Side-chain substitutions in a minibinder for a YtkA-like domain

The starting design was a 63-residue minibinder that laid its first strand alongside a strand of its target, a YtkA-like domain-containing protein from Bacillaceae. All structures and binding effects described here are computed estimates that experiments would have to confirm.

Target sequence: MKKLIILLFLILTLAGCSNKNETQSKEKIPELIEVSVETVPADLKPNDEIMIQAKITQGKEVVTDADDMKFEIWKEGAPDQEHEKIKGELNKEEGTYFVKKTFNEPGLYYVIAHVTARGMHNMPQVELEVAE

Starting design: KIYKNIYYYKKKEDGNEIEVLIIRIYDKKTGITYQFTFIKIIHRDENGNIIEIEFIFEFKILN

Structure prediction before any mutation:
Amino acid sequence: MKKLIILLFLILTLAGCSNKNETQSKEKIPELIEVSVETVPADLKPNDEIMIQAKITQGKEVVTDADDMKFEIWKEGAPDQEHEKIKGELNKEEGTYFVKKTFNEPGLYYVIAHVTARGMHNMPQVELEVAE
Amino acid sequence: KIYKNIYYYKKKEDGNEIEVLIIRIYDKKTGITYQFTFIKIIHRDENGNIIEIEFIFEFKILN
């Protein structure tokens, strides 16, 4: 009970001077792009070359005309300077953007798919576990 | 599985600026996704002077 009340209070304080123009904001926001991130294979082992794939959709449309698509990849605990940023390549047959990657060590890794498309930015972050 | 996602959209129209930030956070323990939507709208006159600034906040639970 106390934690729920504290959470509600924090939400109210963060909202500040909110102005509820929901109908207006709904009309001003286009249908959002969605970005999914997967690997092939799904189960990752060290020293195997794998594919990291991003599929971009808007509604039911597969988006293949992104203005920018980059994968940001790092091992847990790596400082920002060590994060790799690699341009994704379009696979027209699959309708996906991809990069080939080999992880040399087991552990927890993160991937952000940085997508700019249809006037929008979408940056999903996923966790990848590379088995021992 | 996507554990965090950030959507960002900015549009400028006739001096008015609409900036949208949507944050989705997935809680592994509960399987619940929380969505936070922040909208900032700056209304300007034809000379670029700010007439009004609107802030809209929405919180939503997704299953």

Backbone hydrogen bonds joined the strands, linking binder Tyr3 and Lys4 to target Gln125, Ile6 to Met123, and Tyr8 to His121. Around this seam, binder Tyr7 lay against target Leu32, Glu34 and Asn122, while Tyr9 rested on Pro30, Gly119 and Met120. Binder Arg24 and Lys28 formed salt bridges with target Glu34 and Glu127, respectively. Each step made one substitution in the template, meaning the best design up to that point.

Step 1, I41M in the binder's third strand, left the ranking about the same. Isoleucine had only grazed target Lys28, and the more flexible methionine only grazed Ser25 in a shifted pose. Neither engaged the target much, and the template kept Ile41.

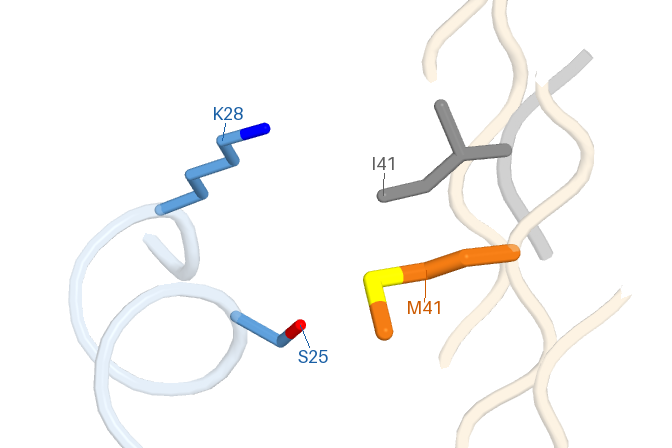
I41M near target Ser25 and Lys28, with the old side chain in gray, the new one in orange and target residues in blue. Here and below, any dashes link polar atoms that lie close in one sampled model; a bond that most other predictions lack is treated as absent in the text.

Step 2 put K11F into the first strand, and predicted affinity rose. The lysine had no stable partner, whereas phenylalanine settled against target Ile29. As the binder shifted, its Tyr9 gained contact with target Ile29 and Leu32, and its Ile6 made a backbone hydrogen bond to Asn122. Binder Val20 left Ile29, and the Arg24 salt bridge opened. Covering hydrophobic surface with aromatic rings plausibly outweighed those losses, and this variant became the template.

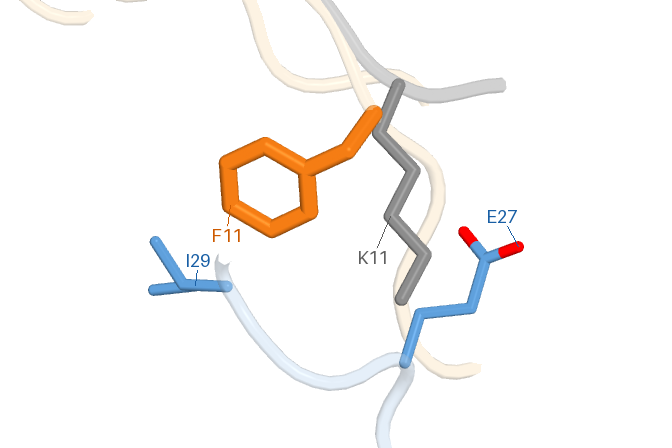
K11F beside target Glu27 and Ile29, with the old binder superimposed on the new pose.

In step 3, Y7Q ranked worse. Tyrosine, midway along the first strand, had spanned target Leu32, Glu34 and Asn122 and hydrogen-bonded to Glu34. Glutamine contacted only Asn122, and binder Ile6 lost its backbone bond to that residue. Although glutamine made its own hydrogen bond there, a flexible polar side chain seemed a poor exchange for the ring.

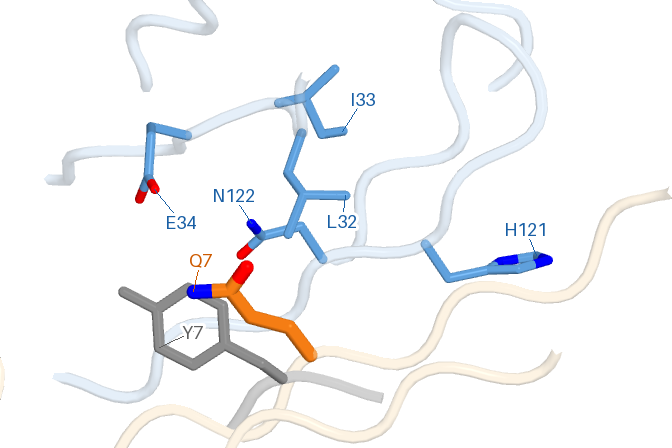
Y7Q among target Leu32, Glu34 and Asn122.

Y7F, in step 4, was also computed to be unfavorable. Phenylalanine still lay on target Leu32 and Asn122, but without the hydroxyl it lost both the hydrogen bond and the packing with Glu34. This suggested that an aromatic ring here benefited from a polar tip, and Tyr7 stayed.

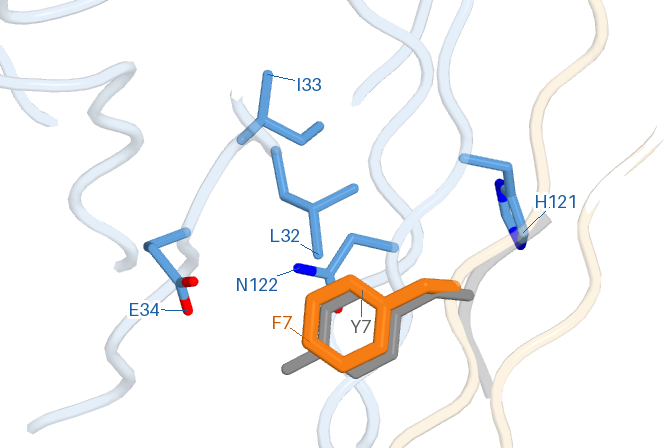
Y7F with target Leu32, Glu34 and Asn122, the old binder overlaid on the new pose.

Step 5 tried Y7K, and predicted affinity fell sharply. The tyrosine's contacts gave way to a complex that could not be modelled reliably. Lysine might have looked like a partner for target Glu34, but a nearby opposite charge does not guarantee a useful salt bridge, especially from a long, mobile side chain.

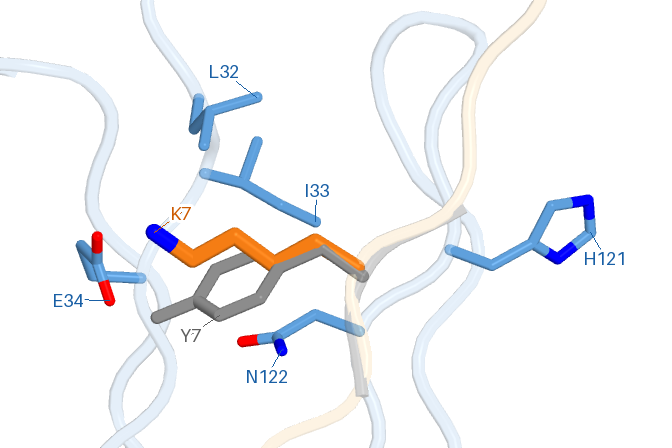
Y7K placed on the earlier design's pose, near target Leu32, Glu34 and Asn122.

The second-strand substitution I22V ranked far worse in step 6. Ile22 had only brushed target Leu32, yet shortening it by one carbon left the binder without a dependable placement. So light a contact did not explain the loss, though isoleucine may have supported the binder's own packing.

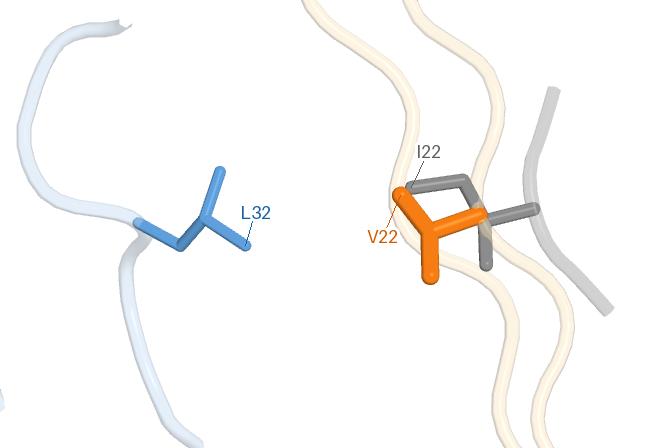
I22V next to target Leu32.

Step 7, Y8R, was computed to be strongly unfavorable. Tyr8 had held target His121 through both backbone hydrogen bonding and packing, while the arginine variant had no convincing binding mode. Arginine can make the same backbone bonds, so the likelier cause was trading a flat ring for a flexible, charged group beside the histidine.

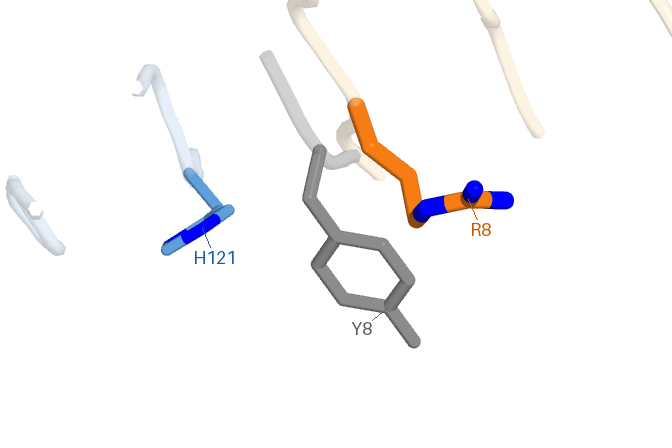
Y8R next to target His121.

With K4V in step 8, predicted affinity dropped steeply. Lys4 had bonded to target Gln125 backbone to backbone, and with valine the binder's position became uncertain. Valine usually suits strands, and the contacts offered no clear reason for the result. The template kept its lysine.

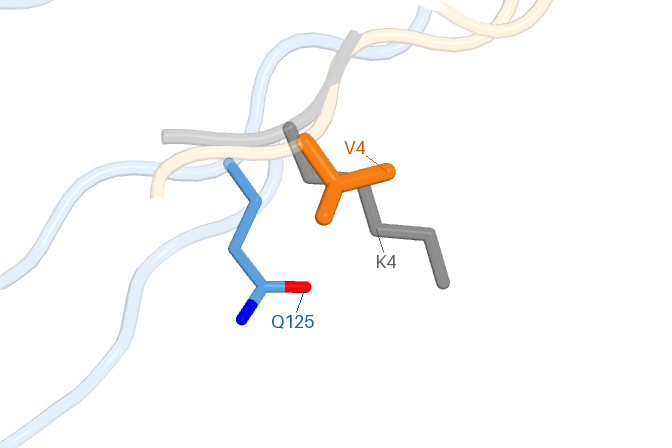
K4V near target Gln125, with the variant set onto the earlier design's pose.

Step 9 introduced Y9H, which ranked worse. In the template, this first-strand tyrosine covered a hydrophobic patch formed by target Ile29, Leu32 and Met120. Histidine kept Met120 and reached Pro30 but let go of Ile29 and Leu32. Its smaller, more polar ring was probably a poorer match for that surface.

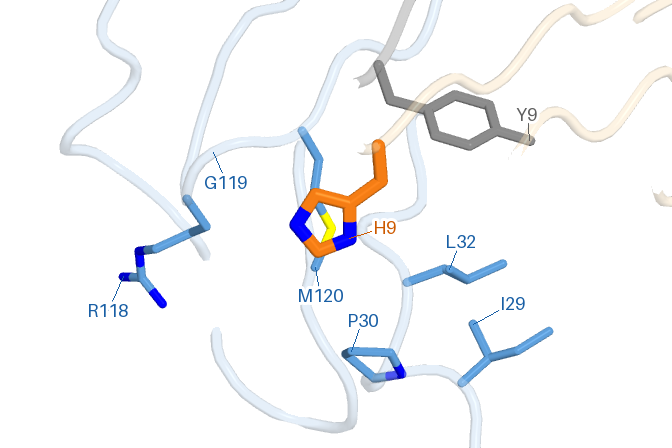
Y9H among target Ile29, Pro30, Leu32 and Met120.

Predicted affinity fell with K28Y in step 10. From its loop, binder Lys28 had formed a salt bridge with target Glu127, whereas the neutral tyrosine found no lasting contact. Binder Lys4 picked up packing against target Gln125, but that apparently did not make up for the missing charge pair.

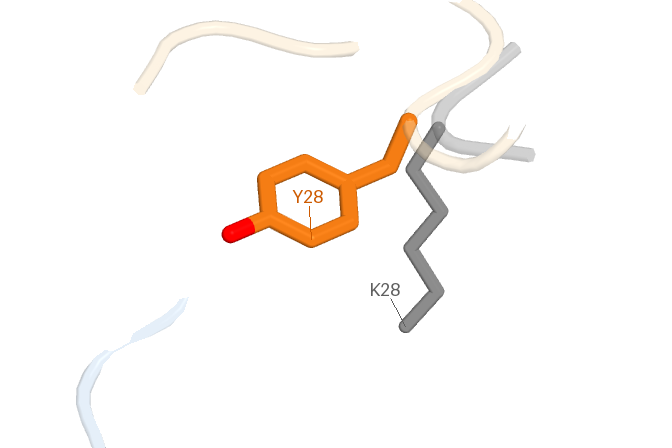
K28Y with the old binder superimposed on the new pose and no target residue close enough to draw.

Step 11, R24K in the second strand, made little difference to the ranking. Arg24 was by then only in glancing contact with target Glu34, and lysine made no consistent contact at all. There seemed to be little to lose in this template, which retained the arginine.

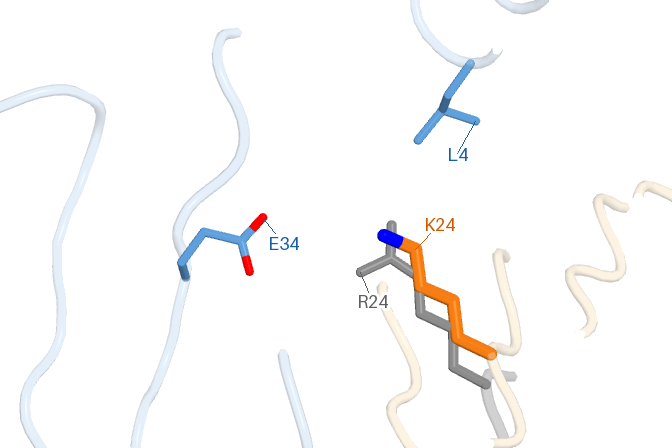
R24K with target Leu4 and Glu34.

F11Y was computed to be roughly neutral in step 12. Both rings rested on target Ile29, suggesting that the aromatic surface did the work and the added hydroxyl was simply tolerated. Phe11 was carried forward.

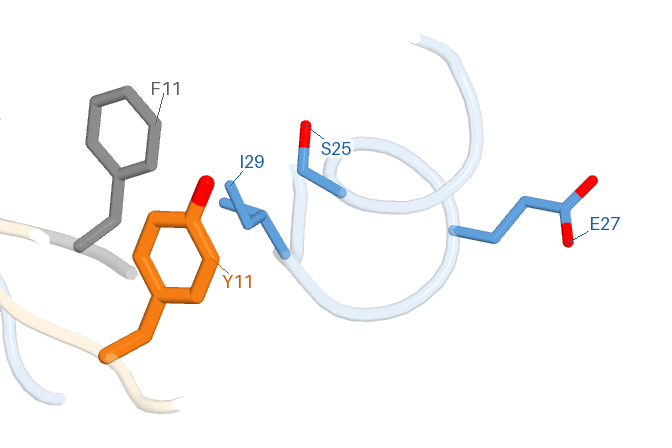
F11Y near target Ser25, Glu27 and Ile29.

In step 13, Y3A ranked far worse. Alanine preserved the backbone hydrogen bond to target Gln125 near the start of the binder's first strand, but lost the tyrosine's packing against Glu127. Binder Ile6 also lost its bond to target Asn122. Backbone pairing alone appeared insufficient here without a large side chain lying across the target strand.

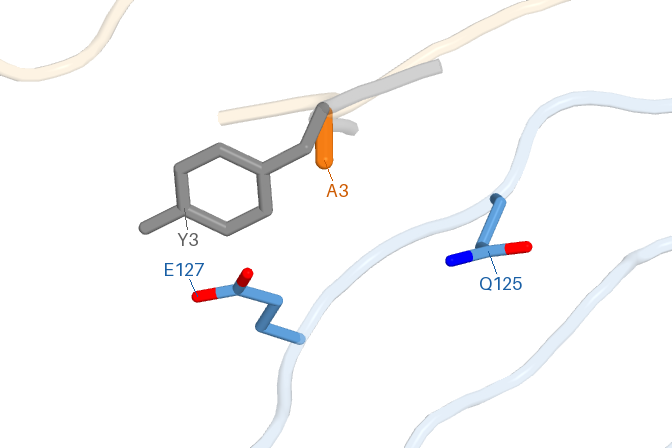
Y3A beside target Gln125 and Glu127, with the old binder overlaid on the new pose.

Step 14 made the substitution Y9F, and predicted affinity rose. Phenylalanine kept the tyrosine's contacts with target Ile29, Leu32 and Met120 and added Pro30. Together with the histidine result, this suggested that the patch preferred a full-sized, nonpolar ring, which sheds water more cheaply than one bearing polar atoms. The variant became the template, now carrying K11F/Y9F.

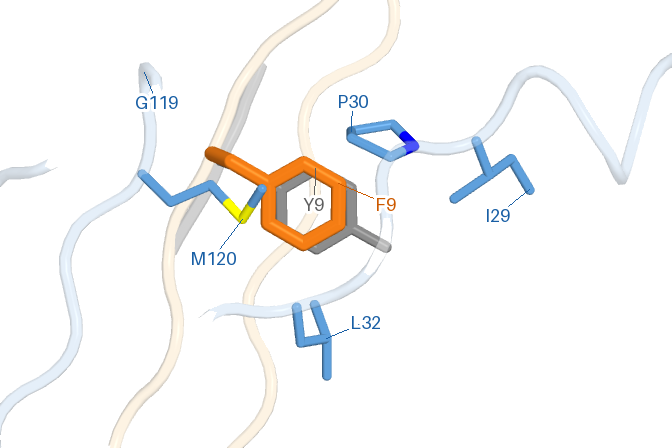
Y9F among target Ile29, Pro30, Leu32 and Met120.

N5M, in step 15, was computed to be highly unfavorable. Both asparagine and methionine lay against target Pro124 from the first strand, but the pose moved and binder Tyr7 stopped packing on target Glu34. These changes did not fully explain so large a drop. Asn5 had hydrogen-bonded to target Asn122 in the starting design, hinting that a short polar side chain suited this spot.

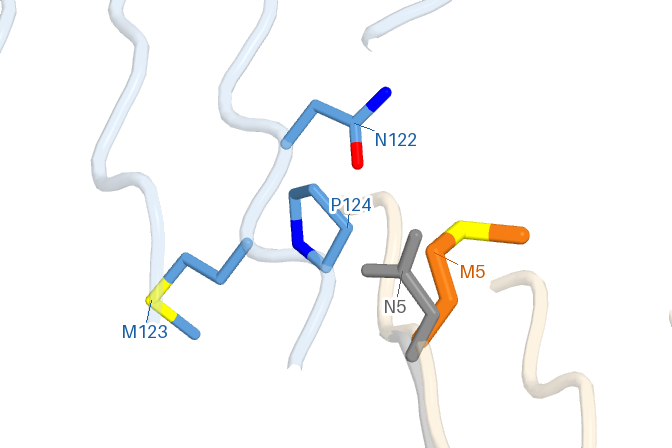
N5M near target Asn122, Met123 and Pro124, with the old binder aligned to the new pose.

Step 16 altered the binder's N-terminus with K1L, which ranked far worse. Lysine had skimmed target Gln125, Val126 and Glu127, and leucine skimmed only the latter two. Binder Tyr7 again lost its packing on target Glu34. Removing a positive charge near Glu127 may have mattered, but such faint contacts left the cause unclear.

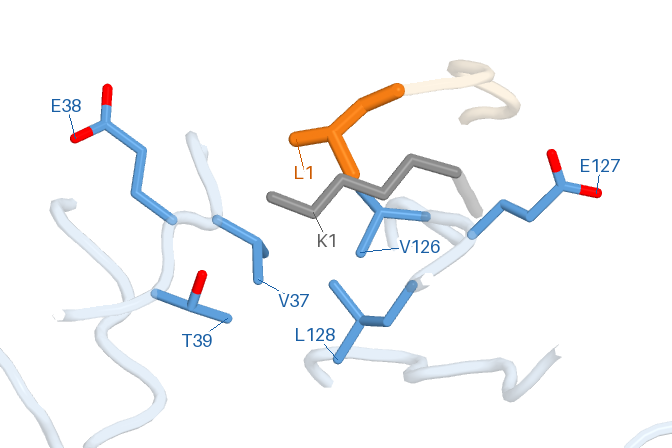
K1L with target residues including Glu38, Val126 and Glu127.

In step 17, Y7I ranked better and became the template. Isoleucine contacted only target Asn122, giving up the tyrosine's interactions with Leu32 and Glu34, while binder Asn5 gained a hydrogen bond to the backbone of target Met123. The bond from position 7 to Glu34 was therefore dispensable. Unlike glutamine, phenylalanine and lysine, isoleucine branches at its beta carbon, which may have steadied the paired strand. Those alternatives were tried before Y9F, however, so the comparison was not exact.

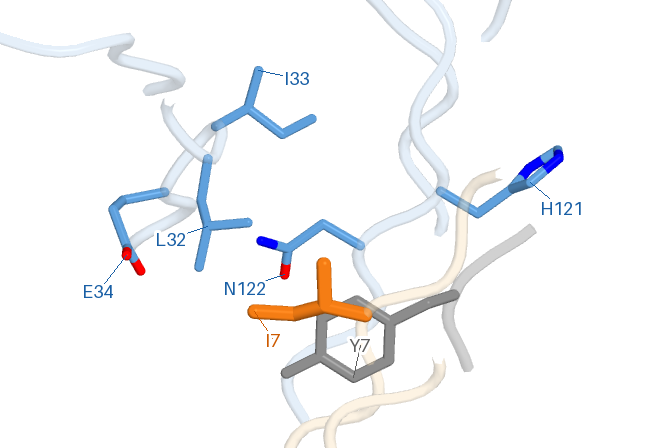
Y7I among target Leu32, Glu34 and Asn122.

The best design overall carried Y7I/Y9F/K11F. It ranked far better than the start, and its interface was predicted with confidence. In this model binder Phe11 rested on target Pro30, Ile22 packed against Leu32, and Arg24 again formed its salt bridge with Glu34.

Final design: KIYKNIIYFKFKEDGNEIEVLIIRIYDKKTGITYQFTFIKIIHRDENGNIIEIEFIFEFKILN

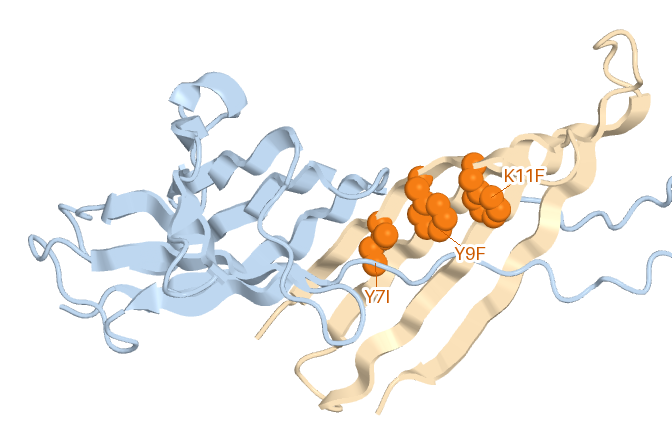
The whole final complex, with the target in pale blue, the binder in pale orange and side chains that differ from the start as orange spheres.

For this target, the predictions favored a binder strand paired with the stretch from His121 to Gln125, held through the backbones of binder positions 3, 4, 6 and 8. Along that strand they favored tyrosines at 3 and 8, against target Glu127 and His121, a short hydrogen-bonding asparagine at 5, and beta-branched isoleucine at 7. The target's hydrophobic patch of Ile29, Pro30, Leu32 and Met120 was best served by phenylalanine at binder position 9 and either phenylalanine or tyrosine at 11. Target Glu127 called for a positive partner, supplied by binder Lys28.

The changes to avoid, by the same predictions, were removing the rings at 3 or 8, putting flexible polar residues at 7, making position 9 more polar, and placing methionine at 5 or tyrosine at 28. Binder Lys1, Lys4 and Ile22 were also best left alone, since replacing them was computed to be very costly even though their side chains had seemed to do little at the interface.